# Substitutions in a minibinder against restriction endonuclease subunit S

The target is a bacterial restriction endonuclease subunit S, possibly just one domain of it. The site combines an exposed strand, a largely hydrophobic helix and nearby loops.

Target sequence: MDALTTPLPKDWQKVRLGDIAEIKRGVRITKNELDVFGKYPVVSGGVGFLGYTNNFNRYENTITIAQYGTAGYVNFQKNKFWANDVCFCVYPNKDVIKNIFLYYFLKVN

Starting binder, 81 residues: QINIEDIEVVFPNMKNLKAKIKFKTYSPEKQIKILKEIGESGDNDKFYKVLIGLDSKNEKVRKVAEKVTIKFVKAQKKYVQ

The structures and binding changes here all come from a computational model, and none is measured. Each step modifies the current lead, initially the starting binder, and substitutions always refer to the binder.

## Step 1: E8I + V9I

In predicted binding, E8I + V9I is on par with the current lead, which stays. Binder I9 keeps valine's backbone hydrogen bonding to target V15 and its pocket of L17, I20, L102 and F105, so an extra carbon seems to fit. Binder I8 adds contact with target R16, to no evident benefit.

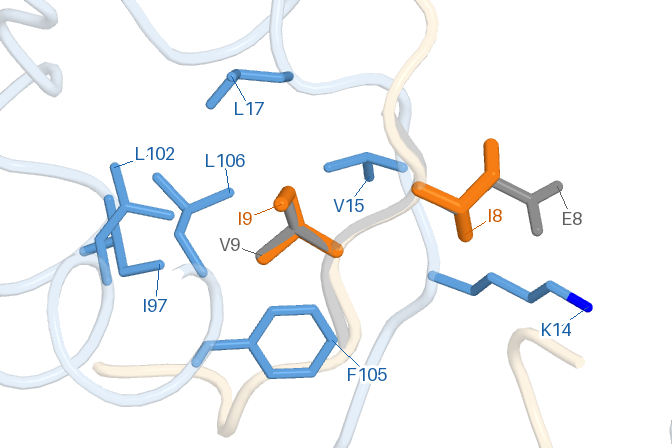
V9I and E8I near target K14, V15, L17 and F105, with old side chains gray, new ones orange and target residues blue. In every panel, a dashed line is a polar contact in that particular model; some don't hold up in repeat predictions, and the text doesn't count them.

## Step 2: V9M + D55N

The predicted outcome of V9M + D55N is a large loss. No reliable complex emerges, so explanations are tentative: methionine may suit the pocket poorly, and neutral asparagine cannot keep the salt bridge to target K98.

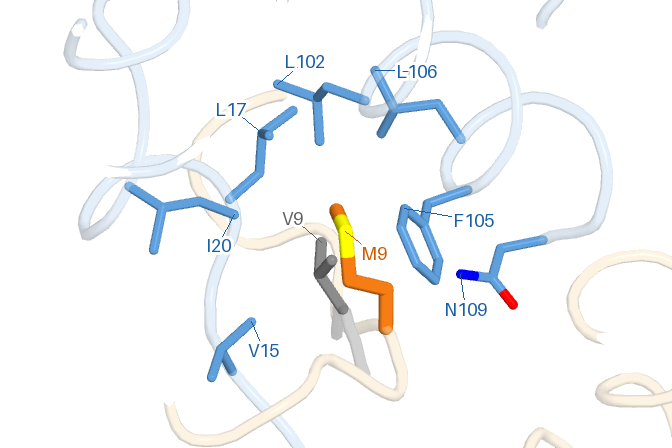
V9M near target L17, I20, L102 and F105.

## Step 3: E5G + V10I

Computationally, E5G + V10I binds comparably to the current lead and is not kept. Glycine gives up packing against target G18 and I23 but retains backbone hydrogen bonds to L17 and G18, suggesting the glutamate side chain is dispensable. Binder I10 adds contact with target W12.

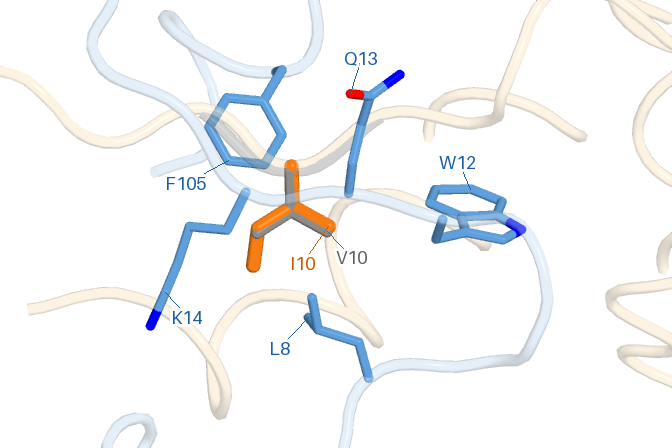
V10I near target L8, W12, K14 and F105.

## Step 4: F11L + N44Y

Put simply, F11L + N44Y is predicted to stick less tightly. Leucine keeps the backbone pairing with target Q13 but no longer reaches I20 or F101. Binder Y44 touches target P9 and W12, as asparagine does. Either substitution could be responsible.

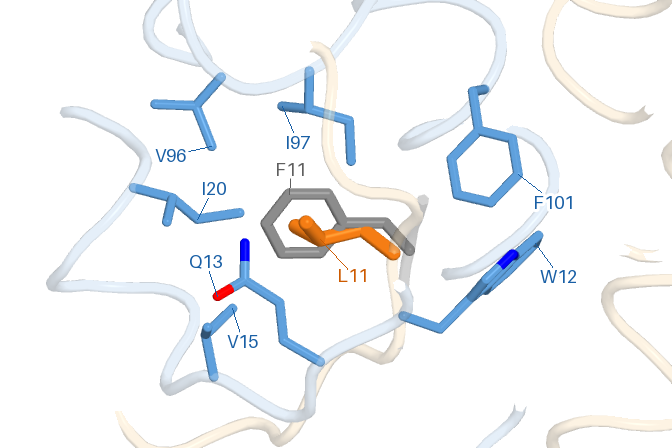
F11L near target V15, I20, I97 and F101.

## Step 5: V10L + E66K + I70L

With V10L + E66K + I70L, modelled binding deteriorates sharply. Binder K66 loses glutamate's hydrogen bond to target Y104 and reverses the charge, a plausible cost. Both leucines preserve the old contacts, and binder L10 adds target W12 and Q13.

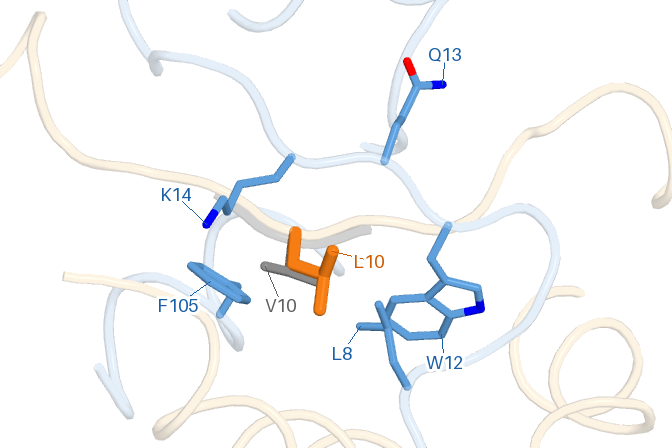
V10L near target L8, W12, Q13 and F105.

## Step 6: E5D + K15S + K77I

E5D + K15S + K77I makes the binder inferior to the current lead in predicted binding. The substituted positions don't explain it: 5 and 77 keep their partners, and 15 has no persistent one. Elsewhere, binder N44 and F72 lose target W12, which may matter.

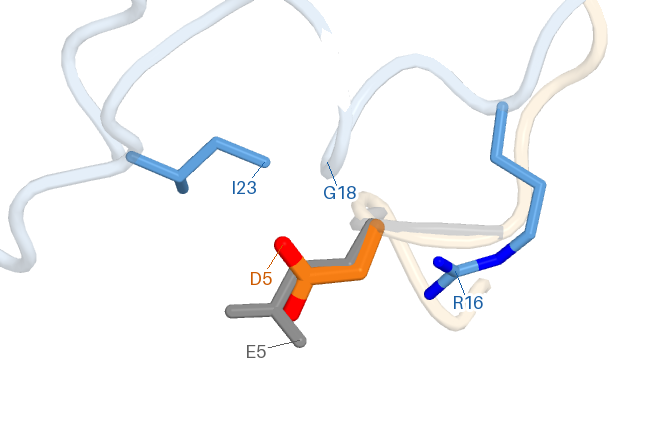
E5D near target R16, G18 and I23.

## Step 7: E5D + D55Q

For E5D + D55Q, the computed result is a loss. Binder D5 adds a backbone hydrogen bond to target R16, but Q55 loses both the salt bridge and the packing with target K98. That missing charge pair is a likely cause, although E5D also appears in the previous setback.

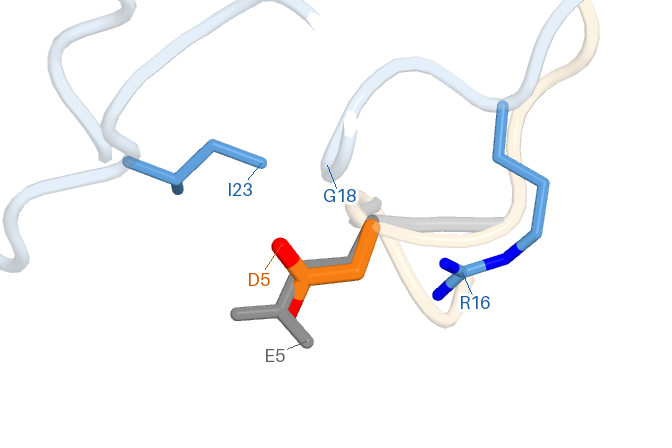
E5D beside target R16, G18 and I23.

## Step 8: D6E + V80I

In the model, D6E + V80I compares favorably and becomes the current lead. The longer binder E6 keeps the salt bridge to target R16 and adds packing against it. Binder I80 rests on target F105 and N109, whereas valine only grazes K14 and F105. Extra reach may help at either position.

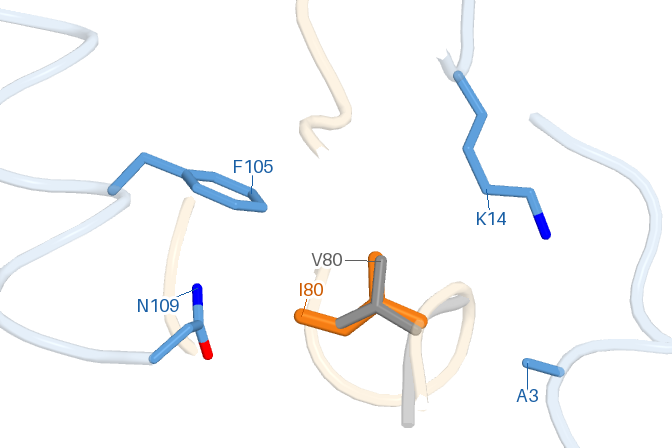
V80I near target K14, F105 and N109.

## Step 9: V9R + F47Y

V9R + F47Y is expected to stick far less tightly, and the model finds no dependable placement. Arginine would push a long, charged side chain into valine's hydrophobic pocket, the likelier problem. Tyrosine also adds a hydroxyl where binder F47 meets target W12 and F101.

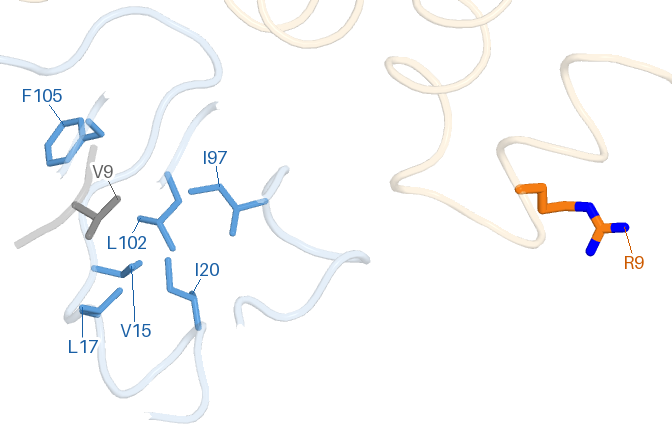
V9R, laid onto the earlier design's pose, near target L17, I20, L102 and F105.

## Step 10: K15A + Q76M

With K15A + Q76M, predicted binding improves, and this becomes the current lead. Binder M76 lies against target W12 just as glutamine does, but its nonpolar side chain probably suits the indole ring better. Position 15 makes no lasting target contact either way, though an indirect contribution remains possible.

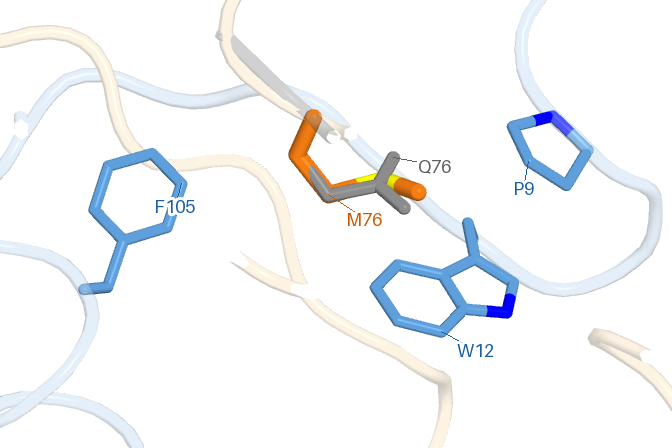
Q76M near target P9, W12 and F105.

## Step 11: V9M + N44V

V9M + N44V leaves the binder far inferior to the current lead in computed binding. Methionine keeps the pocket contacts, but binder P12 loses target F101 and binder F72 loses target W12, perhaps because the longer side chain shifts the fit. Binder V44 also gives up target P9, so the blame may be shared.

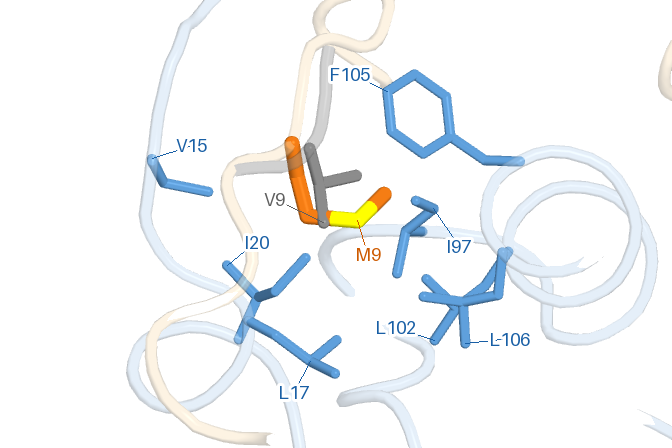
V9M near target V15, L17, I20 and L102.

## Step 12: I7L + F11L + N44P

The predicted outcome of I7L + F11L + N44P is essentially no change, so the current lead stays. Positions 7 and 44 keep their partners. Binder L11 again misses target F101 but now holds I20, while binder E8 gains a salt bridge to target K14. Leucine at 11 therefore seems tolerable in some settings.

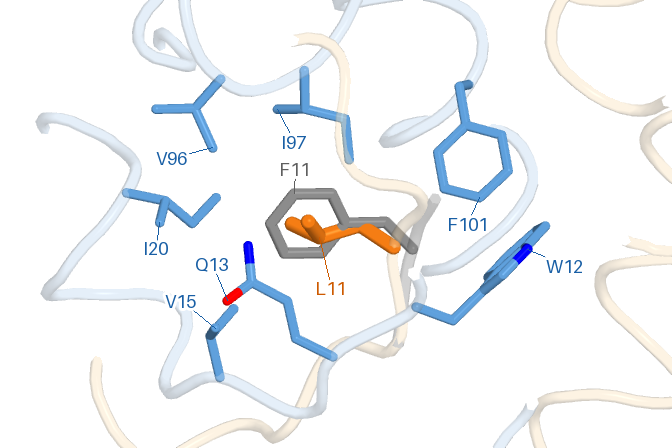
F11L near target I20, V96, I97 and F101.

## Step 13: E66R + V73L

Computationally, E66R + V73L binds very unfavorably compared with the current lead. Binder R66 still hydrogen bonds to target Y104, so losing that bond cannot explain both setbacks at 66, though positive charge might. The bulkier L73 trades target V108 and N109 for Y104, possibly displacing its helix.

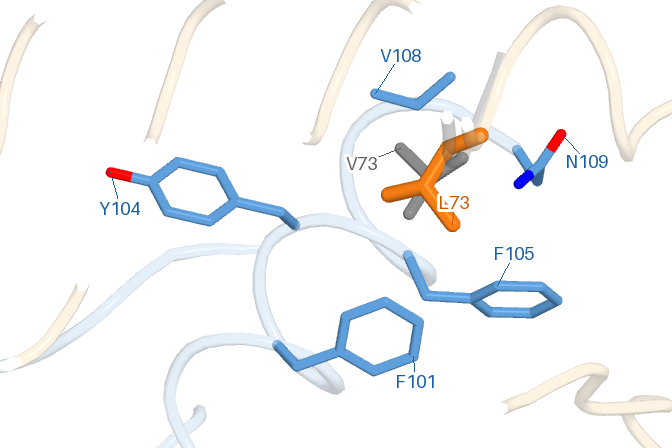
V73L near target F101, Y104, F105 and V108.

## Step 14: F11D + N13I

In short, F11D + N13I is predicted to stick much more weakly, with no trustworthy complex. Aspartate would put a charge among target V15, I20, V96, I97 and F101, where shedding water is probably costly. Isoleucine might also strain the binder loop whose backbone bonds to target D11.

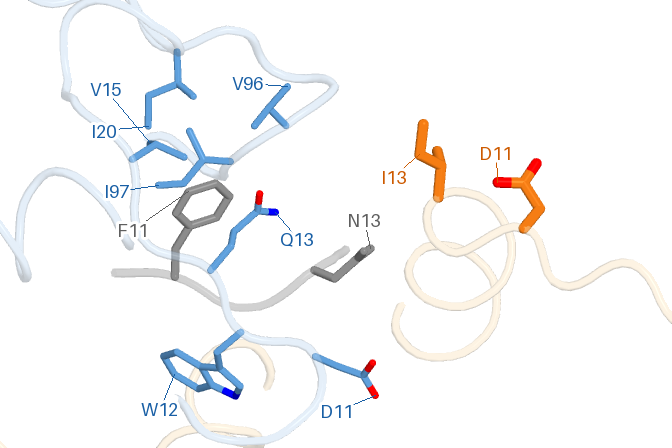
F11D and N13I, laid onto the earlier design's pose, near target D11, V15, I20 and I97.

## Step 15: I7M + T69L + Y79N

For I7M + T69L + Y79N, modelled binding falls steeply. Binder Y79 covers target T6 through P9 and hydrogen bonds through its backbone to K14, whereas asparagine merely brushes T6. Positions 7 and 69 keep their contacts, making the missing ring the main suspect.

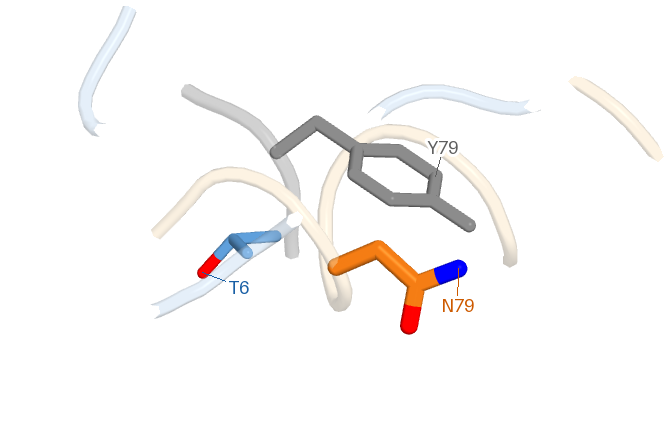
Y79N near target T6, with the old binder laid onto the new pose.

## Step 16: E5K + N13G + A19L

In predicted binding, E5K + N13G + A19L is superior and becomes the current lead. The local contacts don't show why: binder K5 and G13 keep their backbone bonds, K5 loses target I23, and L19 has no regular target partner. Elsewhere, binder I70 gains target V108 and binder K77 gains target F105, hinting at a better-seated helix.

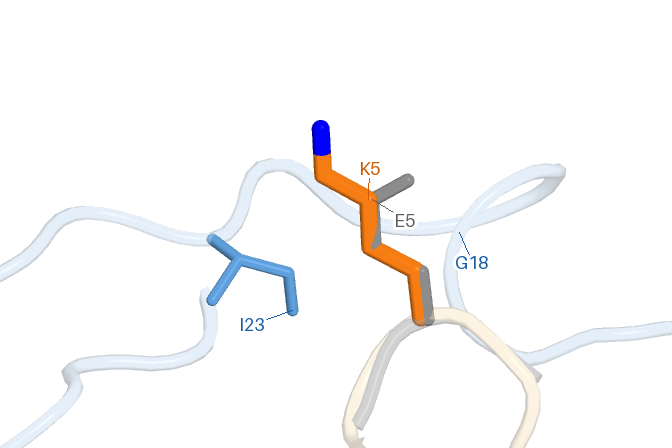
E5K near target G18 and I23.

## Step 17: V9P + D55A

The computed outcome of V9P + D55A is a severe loss, with no credible binding pose. Proline lacks the backbone NH used in strand pairing, so it probably disrupts the link to target V15. Alanine also forfeits the salt bridge to target K98.

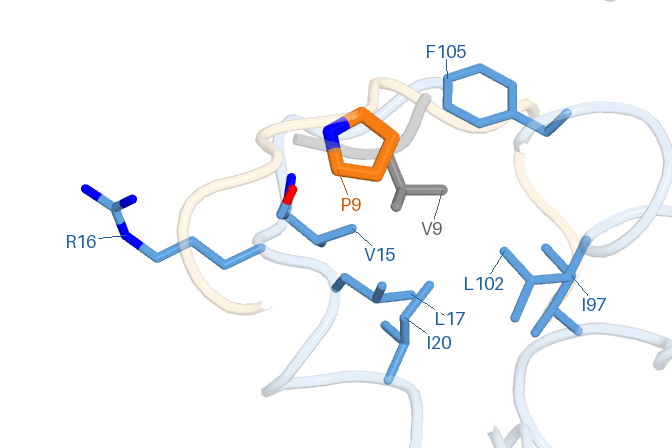
V9P, laid onto the earlier design's pose, near target V15, L17 and F105.

## Step 18: F11I + I80D

In the model, F11I + I80D binds far less favorably than the current lead. Binder I11 loses target F101, as does its neighbor P12. Binder D80 swaps packing on target F105 for a salt bridge to K14, which apparently cannot offset the lost hydrophobic contact.

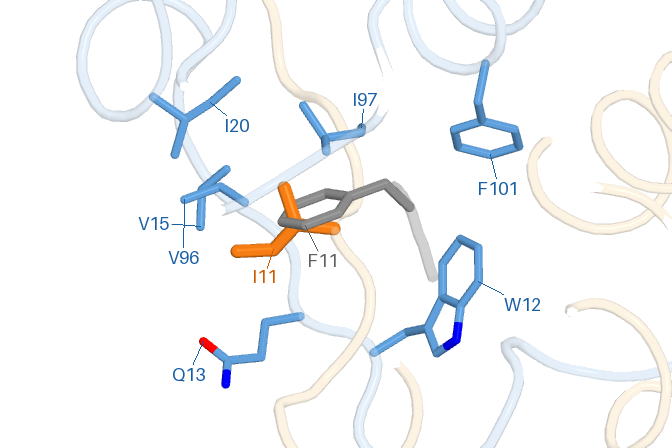
F11I near target V15, I20, I97 and F101.

## Step 19: L51Y + M76N + Y79V

Put simply, L51Y + M76N + Y79V is expected to stick far less tightly. Binder Y51 gains a hydrogen bond to the backbone of target K98. However, the smaller N76 and V79 largely abandon target T6 through P9 and W12, which probably outweighs that gain.

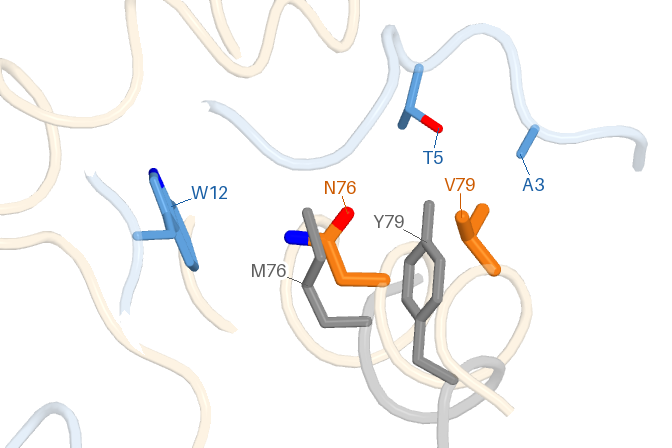
Y79V and M76N near target A3, T5 and W12, with the old binder laid onto the new pose.

## The final design

The best design comes from step 16 and carries E5K + D6E + N13G + K15A + A19L + Q76M + V80I. It has a confidently modelled interface and is predicted to bind far better than the start.

Final sequence: QINIKEIEVVFPGMANLKLKIKFKTYSPEKQIKILKEIGESGDNDKFYKVLIGLDSKNEKVRKVAEKVTIKFVKAMKKYIQ

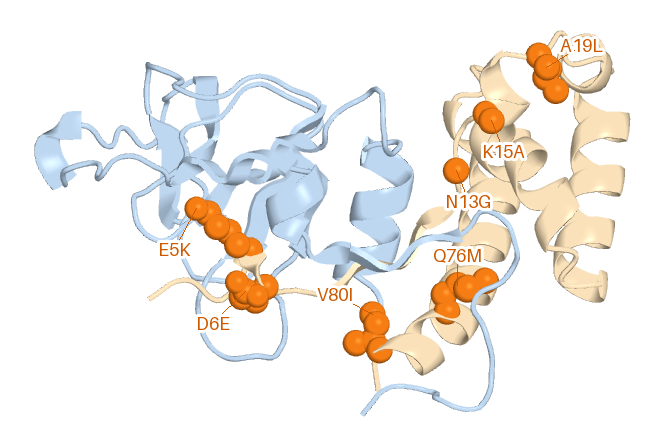
The whole final complex, with the target pale blue, the binder pale orange and side chains that differ from the start as orange spheres.

## What this target wants

The predictions favor a binder segment, positions 5 to 13, that pairs its backbone with target D11 through G18. Position 9 suits a compact, branched hydrophobe, valine or isoleucine, while methionine, arginine and proline all accompany large losses. Phenylalanine is the safest choice at 11, where it reaches target F101, and leucine is sometimes tolerated.

On the binder's last helix, the model favors valine at 73 against target F101, F105 and V108, methionine at 76 against W12, tyrosine at 79 over T6 through P9, and isoleucine at 80 against F105. Around the edges, it favors acidic residues: binder E6 with target R16, binder D55 with target K98, and binder E66 with target Y104.

Every step combines substitutions, so these individual preferences are inferences. Taken together, they argue against burying charge at 9 or 11, breaking the strand pairing, neutralizing 55, putting positive charge at 66 or shrinking 79.